Biochemist: What surface does this minibinder cover on its target, a YraN family protein from Paracoccaceae?

The target sequence is: MSGLVSYLSGLSAEQSVTMHYEARGCRTECQRWRGRHGEIDLITRDGADLVFVEVKKSKDFLRAAERVTRAQVQRIQATIFEFLEAQPNGQLTPFRFDVALVNAKGEMQIIENALAY

The starting binder, 63 residues long, is: MSEELKKELEELEERFQELARELEEELKEEIGDSADGKHIIRKFQSFHFHVQSLFMKAEDALQ

Here is the predicted structure of the unmutated complex.
């Protein structure tokens, strides 16, 4: 889904990101999954592998290098590990954590394997 | 004593992050187009995430 189509159709940032991954062959597992430690905006599957996605709205990709604070990293880690406990392979389940940046024009940038740097 | 170890862990964590990112980029370039290659990369990504968590837990335990 292109950013222009998302913008013109009025889709939310989360819906636009969900459609982005589906267009690339991923199958949506859950949206806005709430665990004991936090919420994950999108959980999708690339084959048997999981992709956990945090959706962030940004006015301008050039103005903000989105930084994830230590506290935010720990929340994300705890929440992902909680979700993995219910999986057949548990903590050995292959996965990736992504941050999807979406601006007001509906343009999108994916930061794959986004960890605190 | 534990403050010195905590600093050492933080330095090793930074170096680990640099190496892990470099490896991932090289793997994507070399094997990222095949299904088997993508799966291998995904395993490295998840292990990277787990190791990052362990560094942070160890640093917190040394407070």

Structural biologist: It covers one face of a target helix, the neighboring strands and loops, and the C-terminal tail. That surface mixes aromatic and aliphatic side chains with polar and charged ones. The binder's second helix makes most of the contacts, while its first helix lies by the tail. All the structures and binding effects here are predictions rather than measurements, and they may be mistaken.

Biochemist: Each trial is compared with the best design so far, the reference, beginning with the starting binder. What happens with S46Y and H50S, both in the binder's second helix?

Structural biologist: Predicted binding is much weaker, and neither mutation is kept. Binder Ser46 sits against target Pro94 and Phe95, close enough for a backbone-to-backbone hydrogen bond with Phe95. Binder His50 rests on target Phe81 and Gln91 and hydrogen-bonds to the Gln91 backbone. The variant cannot be placed reliably, so its contacts are unknown. Tyrosine may be too bulky for the first site and serine too short for the second.

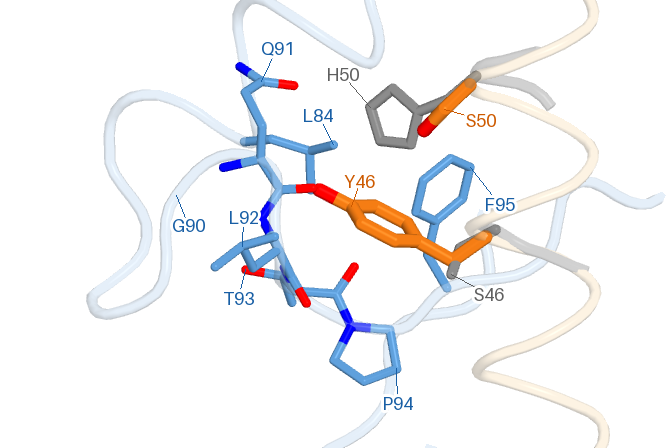
S46Y and H50S overlaid on the reference pose, with old side chains in gray, new ones in orange, and target residues including Gln91, Pro94 and Phe95 in blue. Dashes in these pictures mark polar contacts in a single prediction; only those that persist from model to model count as bonds in the text.

Biochemist: What about E24R, in the first helix?

Structural biologist: It is computed to be highly unfavorable. Binder Glu24 lies against target Asn113 and hydrogen-bonds to it. It is also near target Glu112, so reversing its charge might look attractive, yet no dependable bound arrangement emerges. Arginine is longer and cannot accept a hydrogen bond as a carboxylate does, which may matter more than relieving the repulsion.

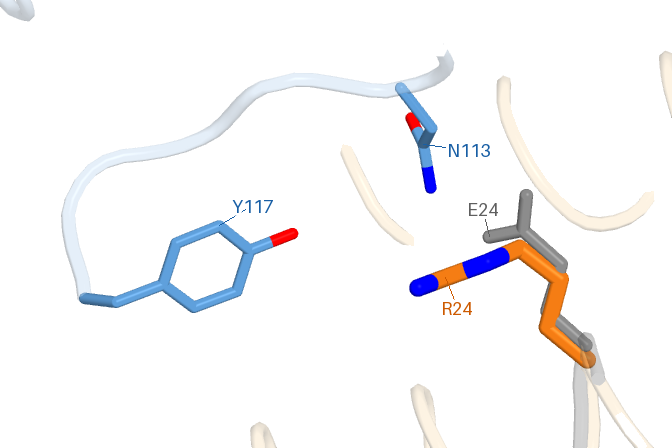
E24R overlaid on the reference pose, with target Asn113 and Tyr117.

Biochemist: How does the second helix respond to H39N with H50S?

Structural biologist: That pair scores far below the reference. Binder His39 normally hydrogen-bonds to target Asp49 and touches Pro94, while binder His50 reaches target Phe81 and Gln91. The variant's position on the target is uncertain. Both replacements remain polar but may lack the reach and flat surface of the rings, and their effects cannot be separated.

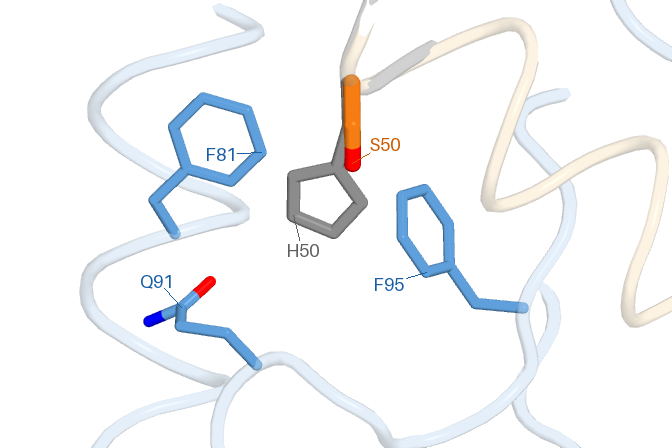
H50S overlaid on the reference pose, with target Phe81, Gln91 and Phe95.

Biochemist: And E24A on its own?

Structural biologist: It is predicted to weaken binding greatly. Alanine makes no lasting contact with the target, so the hydrogen bond to Asn113 disappears, and binder Ser53 also loses touch with target Gln77. Since both removing and reversing the charge fare poorly, I infer that the glutamate's hydrogen bonding outweighs the cost of a nearby acid.

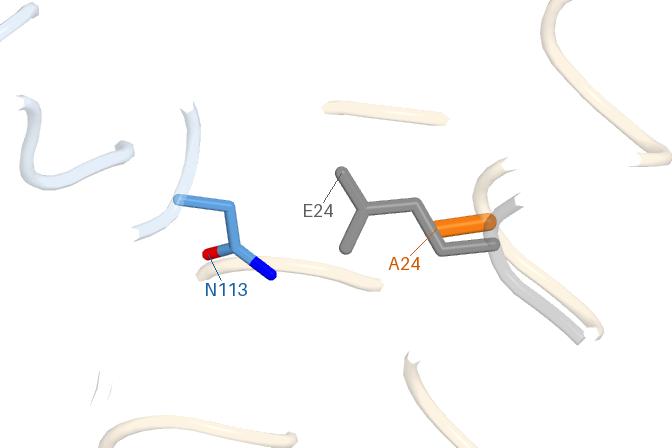
E24A beside target Asn113.

Biochemist: What does R21F do, a turn earlier in that helix?

Structural biologist: Predicted binding is about the same, so the reference stands. Binder Arg21 leans on target Tyr117, whereas phenylalanine meets target Leu115. Elsewhere, binder Arg42 loses its salt bridge to target Asp49, and binder Ser53 its contact with target Gln77. The new hydrophobic contact may offset those losses, or they may simply matter little.

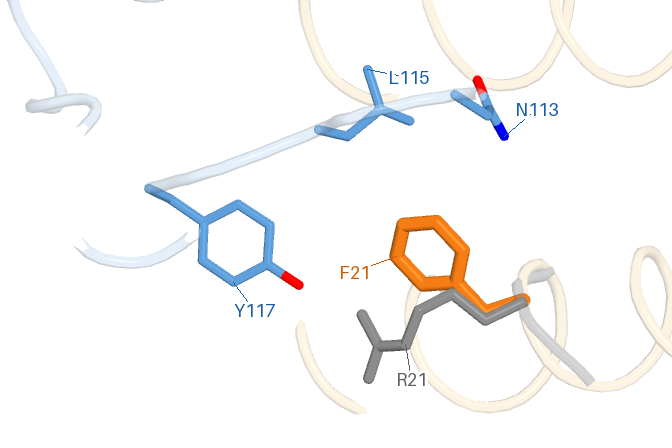
R21F with target Asn113, Leu115 and Tyr117.

Biochemist: Suppose the second helix takes S46F and D60L.

Structural biologist: The variant underperforms by a wide margin in silico, with no trustworthy placement on the target. Binder Asp60 forms a salt bridge with target Arg70 and a hydrogen bond with Gln74, and a leucine side chain can supply neither. Phenylalanine at binder position 46, like tyrosine, could crowd the close approach to target Pro94 and Phe95. Either mutation, or both, could be responsible.

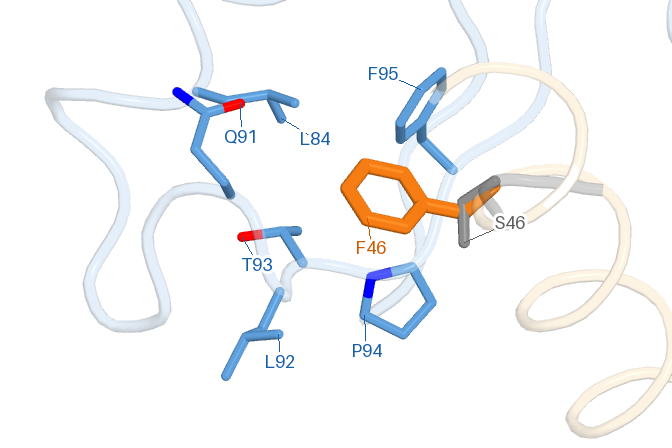
S46F overlaid on the reference pose, with target residues including Leu84, Pro94 and Phe95.

Biochemist: How does Q52A fare in the same helix?

Structural biologist: It scores about level with the reference and is not adopted. Binder Gln52 only grazes target Gln77 and Leu115, and alanine does likewise. The glutamine amide seems to contribute little in this design.

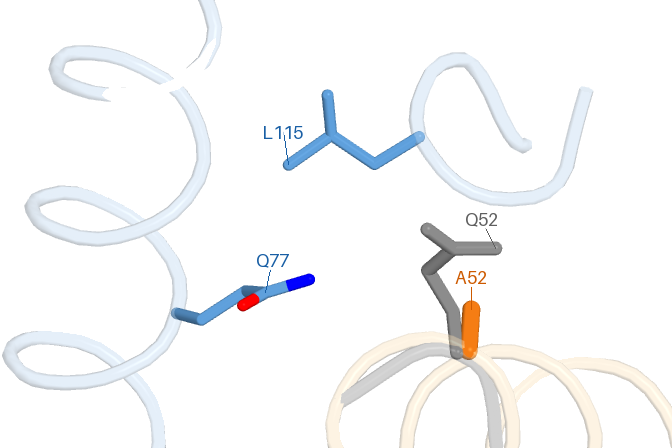
Q52A with target Gln77 and Leu115.

Biochemist: What is the effect of F49Y, also in the second helix?

Structural biologist: Predicted binding is far weaker. Binder Phe49 nestles among target Gln77, Ile80, Phe81, Phe95, Phe97 and Leu115, and tyrosine keeps those neighbors. Binder Gln17 gains a contact with target Tyr117, while binder Ser53 loses target Gln77. These shifts hardly explain so large a drop. A plausible reason is that the added hydroxyl must shed water to enter a mostly hydrophobic pocket, without a hydrogen bond in return.

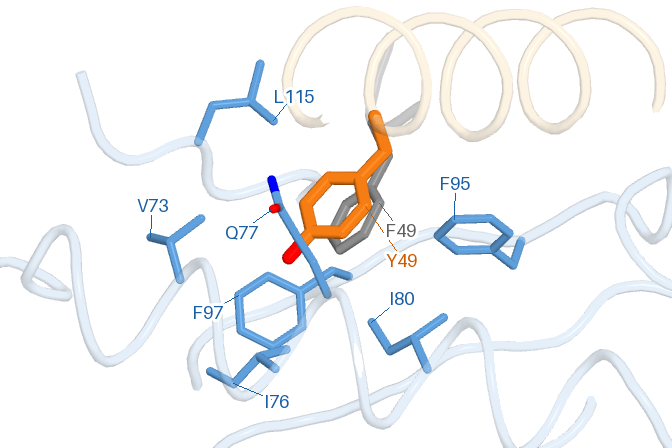
F49Y among target residues including Gln77, Ile80, Phe95, Phe97 and Leu115.

Biochemist: And H50F together with E59P?

Structural biologist: The combination is computed to be very unfavorable. Phenylalanine keeps the histidine's contact with target Phe81 but loses Gln91, including the backbone hydrogen bond. Proline gives up binder Glu59's salt bridge to target Arg70 and finds no stable partner. That arginine gains a salt bridge with binder Glu13, but loses its bonds to binder Asp60 and the Met56 backbone. Proline may distort the end of the second helix, though this trial does not isolate it.

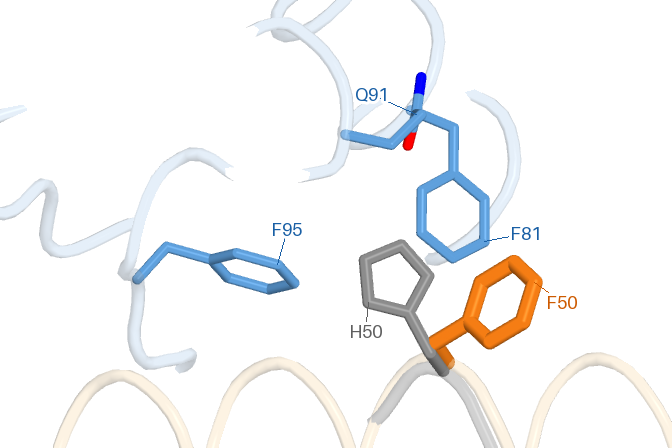
H50F with target Phe81, Gln91 and Phe95.

Biochemist: What comes of F49L and M56Q in that helix?

Structural biologist: They are predicted to weaken binding sharply, and the new contacts cannot be assigned with confidence. Leucine probably fills the pocket around binder Phe49 less completely. Binder Met56 lies across Arg70, Val73 and Gln74 of the target helix, where a polar glutamine may be a poorer match for the valine and its neighbors' carbon chains. How the loss divides between the mutations is unknown.

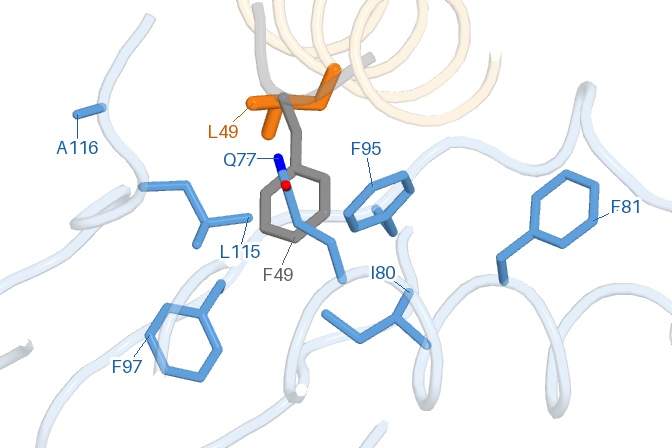
F49L among target residues including Ile80, Phe81, Phe95 and Phe97.

Biochemist: Back in the first helix, what about R21V?

Structural biologist: Predicted binding is essentially unchanged, leaving the starting design as the reference. Valine merely brushes target Ala116 and Tyr117, where arginine rests against the tyrosine. Together with R21F, this suggests that binder position 21 does not require a positive charge.

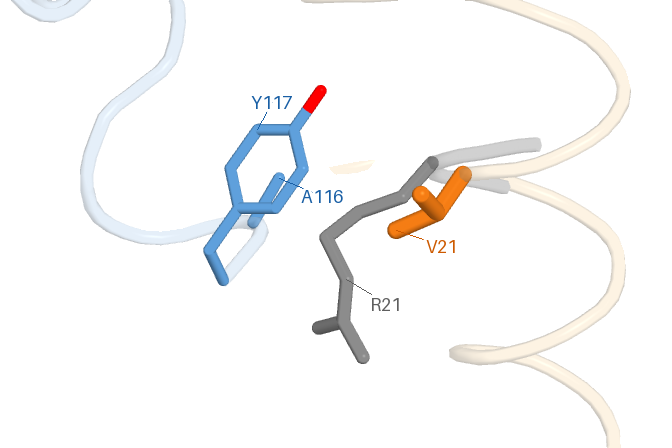
R21V with target Ala116 and Tyr117.

Biochemist: How do R21K and E59W do together, one in each helix?

Structural biologist: Predicted binding is stronger, and this variant becomes the reference. Lysine keeps the contact with target Tyr117, while tryptophan only skims target Arg70, giving up the glutamate's salt bridge. The gains appear elsewhere: binder Gln17 and His48 now hydrogen-bond to the backbone of target Ala116, and binder Glu24 to target Tyr117. Binder Arg42 loses its salt bridge with target Asp49 and its contacts with Pro94 and Phe95. A better fit against the target's tail may explain the result, but neither mutation can be credited alone.

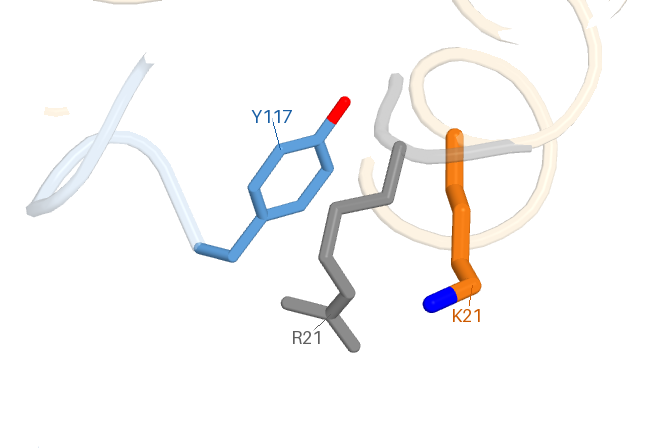
R21K beside target Tyr117.

Biochemist: With those carried forward, what do E24L and H50K do?

Structural biologist: They score far below the new reference, and the variant has no well-defined pose. Leucine cannot reproduce binder Glu24's hydrogen bonds to target Asn113 and Tyr117. Lysine could in principle donate a hydrogen bond to the target Gln91 backbone, but it lacks the ring that binder His50 sets against target Phe81. The earlier single mutations make losing Glu24 a likely contributor.

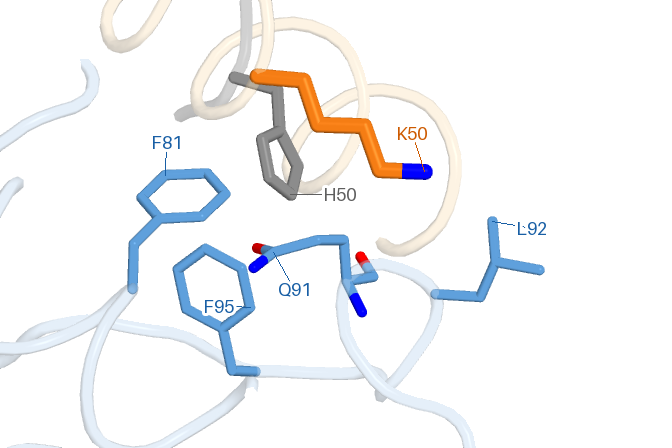
H50K with target Phe81, Gln91, Leu92 and Phe95.

Biochemist: What happens with Q17S in the first helix?

Structural biologist: It underperforms the reference in silico and is dropped. Binder Gln17 hydrogen-bonds to the target Ala116 backbone, whereas serine has no persistent contact. Binder Glu24 also loses its hydrogen bond to target Tyr117, and binder His48 loses those to target Asn113 and Ala116, although binder Arg42 regains contact with target Pro94 and Phe95. Glutamine's reach appears to support a connected network along the tail.

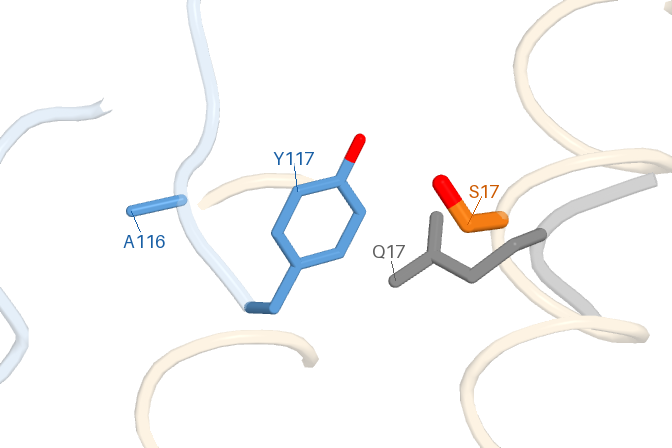
Q17S with target Ala116 and Tyr117.

Biochemist: And the adjacent second-helix mutations Q52D and S53N?

Structural biologist: Predicted binding is much weaker, with no reliable model of the complex. In the current reference, binder Gln52 rests on target Ala116 and binder Ser53 on target Phe81. Aspartate would bring a charge near a nonpolar surface, and asparagine might crowd the aromatic ring, but both explanations are tentative.

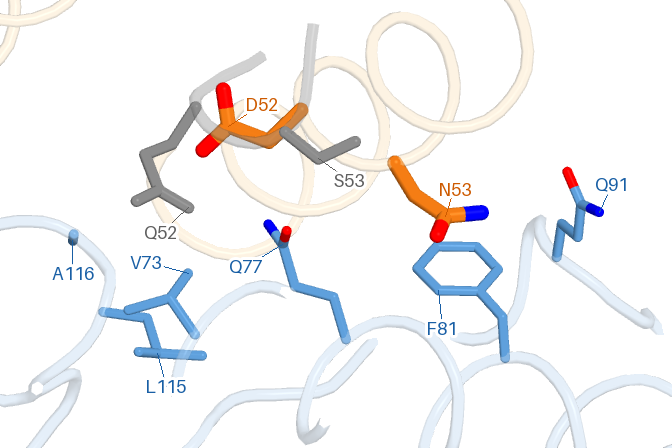
Q52D and S53N with target residues including Gln77, Phe81, Leu115 and Ala116.

Biochemist: What does Q45N do in the second helix?

Structural biologist: It is predicted to strengthen binding and is kept in the new reference. Binder Gln45 lies against target Arg96 and Asn113, and asparagine keeps the same partners, so the contacts do not explain the gain. The shorter amide might fit more easily or give up less flexibility on binding.

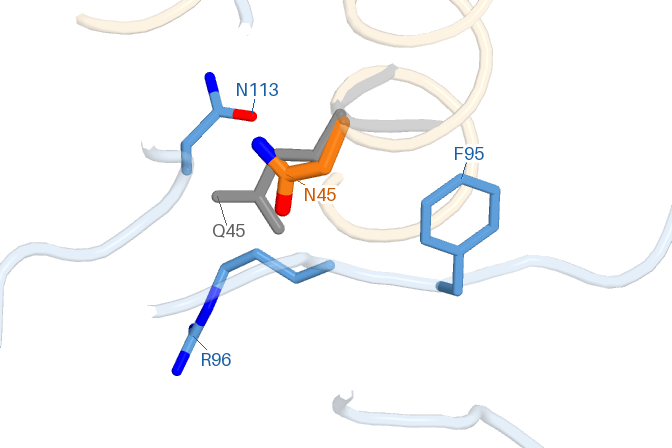
Q45N with target Phe95, Arg96 and Asn113.

Biochemist: Which design comes out best overall?

Structural biologist: The one carrying R21K, Q45N and E59W, which outperforms the starting binder in silico and has a confidently predicted interface.

Its sequence is: MSEELKKELEELEERFQELAKELEEELKEEIGDSADGKHIIRKFNSFHFHVQSLFMKAWDALQ

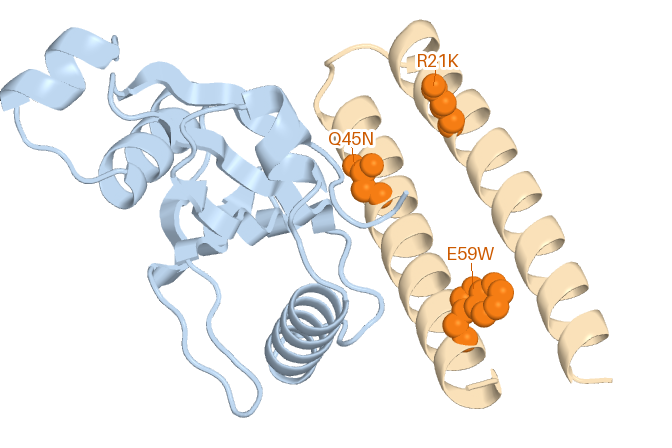
The whole final complex, with the target in pale blue, the binder in pale orange, and the side chains changed by R21K, Q45N and E59W as orange spheres.

Biochemist: So what does this target want from a binder?

Structural biologist: The predictions favor a hydrophobic center with well-placed hydrogen bonds around it. The clearest evidence supports binder Phe49 in the pocket lined by target Ile80, Phe81, Phe95 and Phe97, and binder Glu24 and Gln17 bonding to the target's tail, where binder His48 joins them. Asparagine is favored over glutamine at binder position 45.

With less certainty, because the evidence comes from paired mutations, they favor small serines at binder positions 46 and 53, histidines at 39 and 50, methionine at 56 against the target helix, and aspartate at 60 facing target Arg70. Binder position 21 accepts varied side chains, and position 59 need not be acidic.

The predictions argue against adding a hydroxyl to binder Phe49, cutting Gln17 down to serine, or replacing Glu24 merely because a target acid is nearby. More tentatively, they disfavor bulky rings at binder position 46, aspartate at 52 and proline at 59.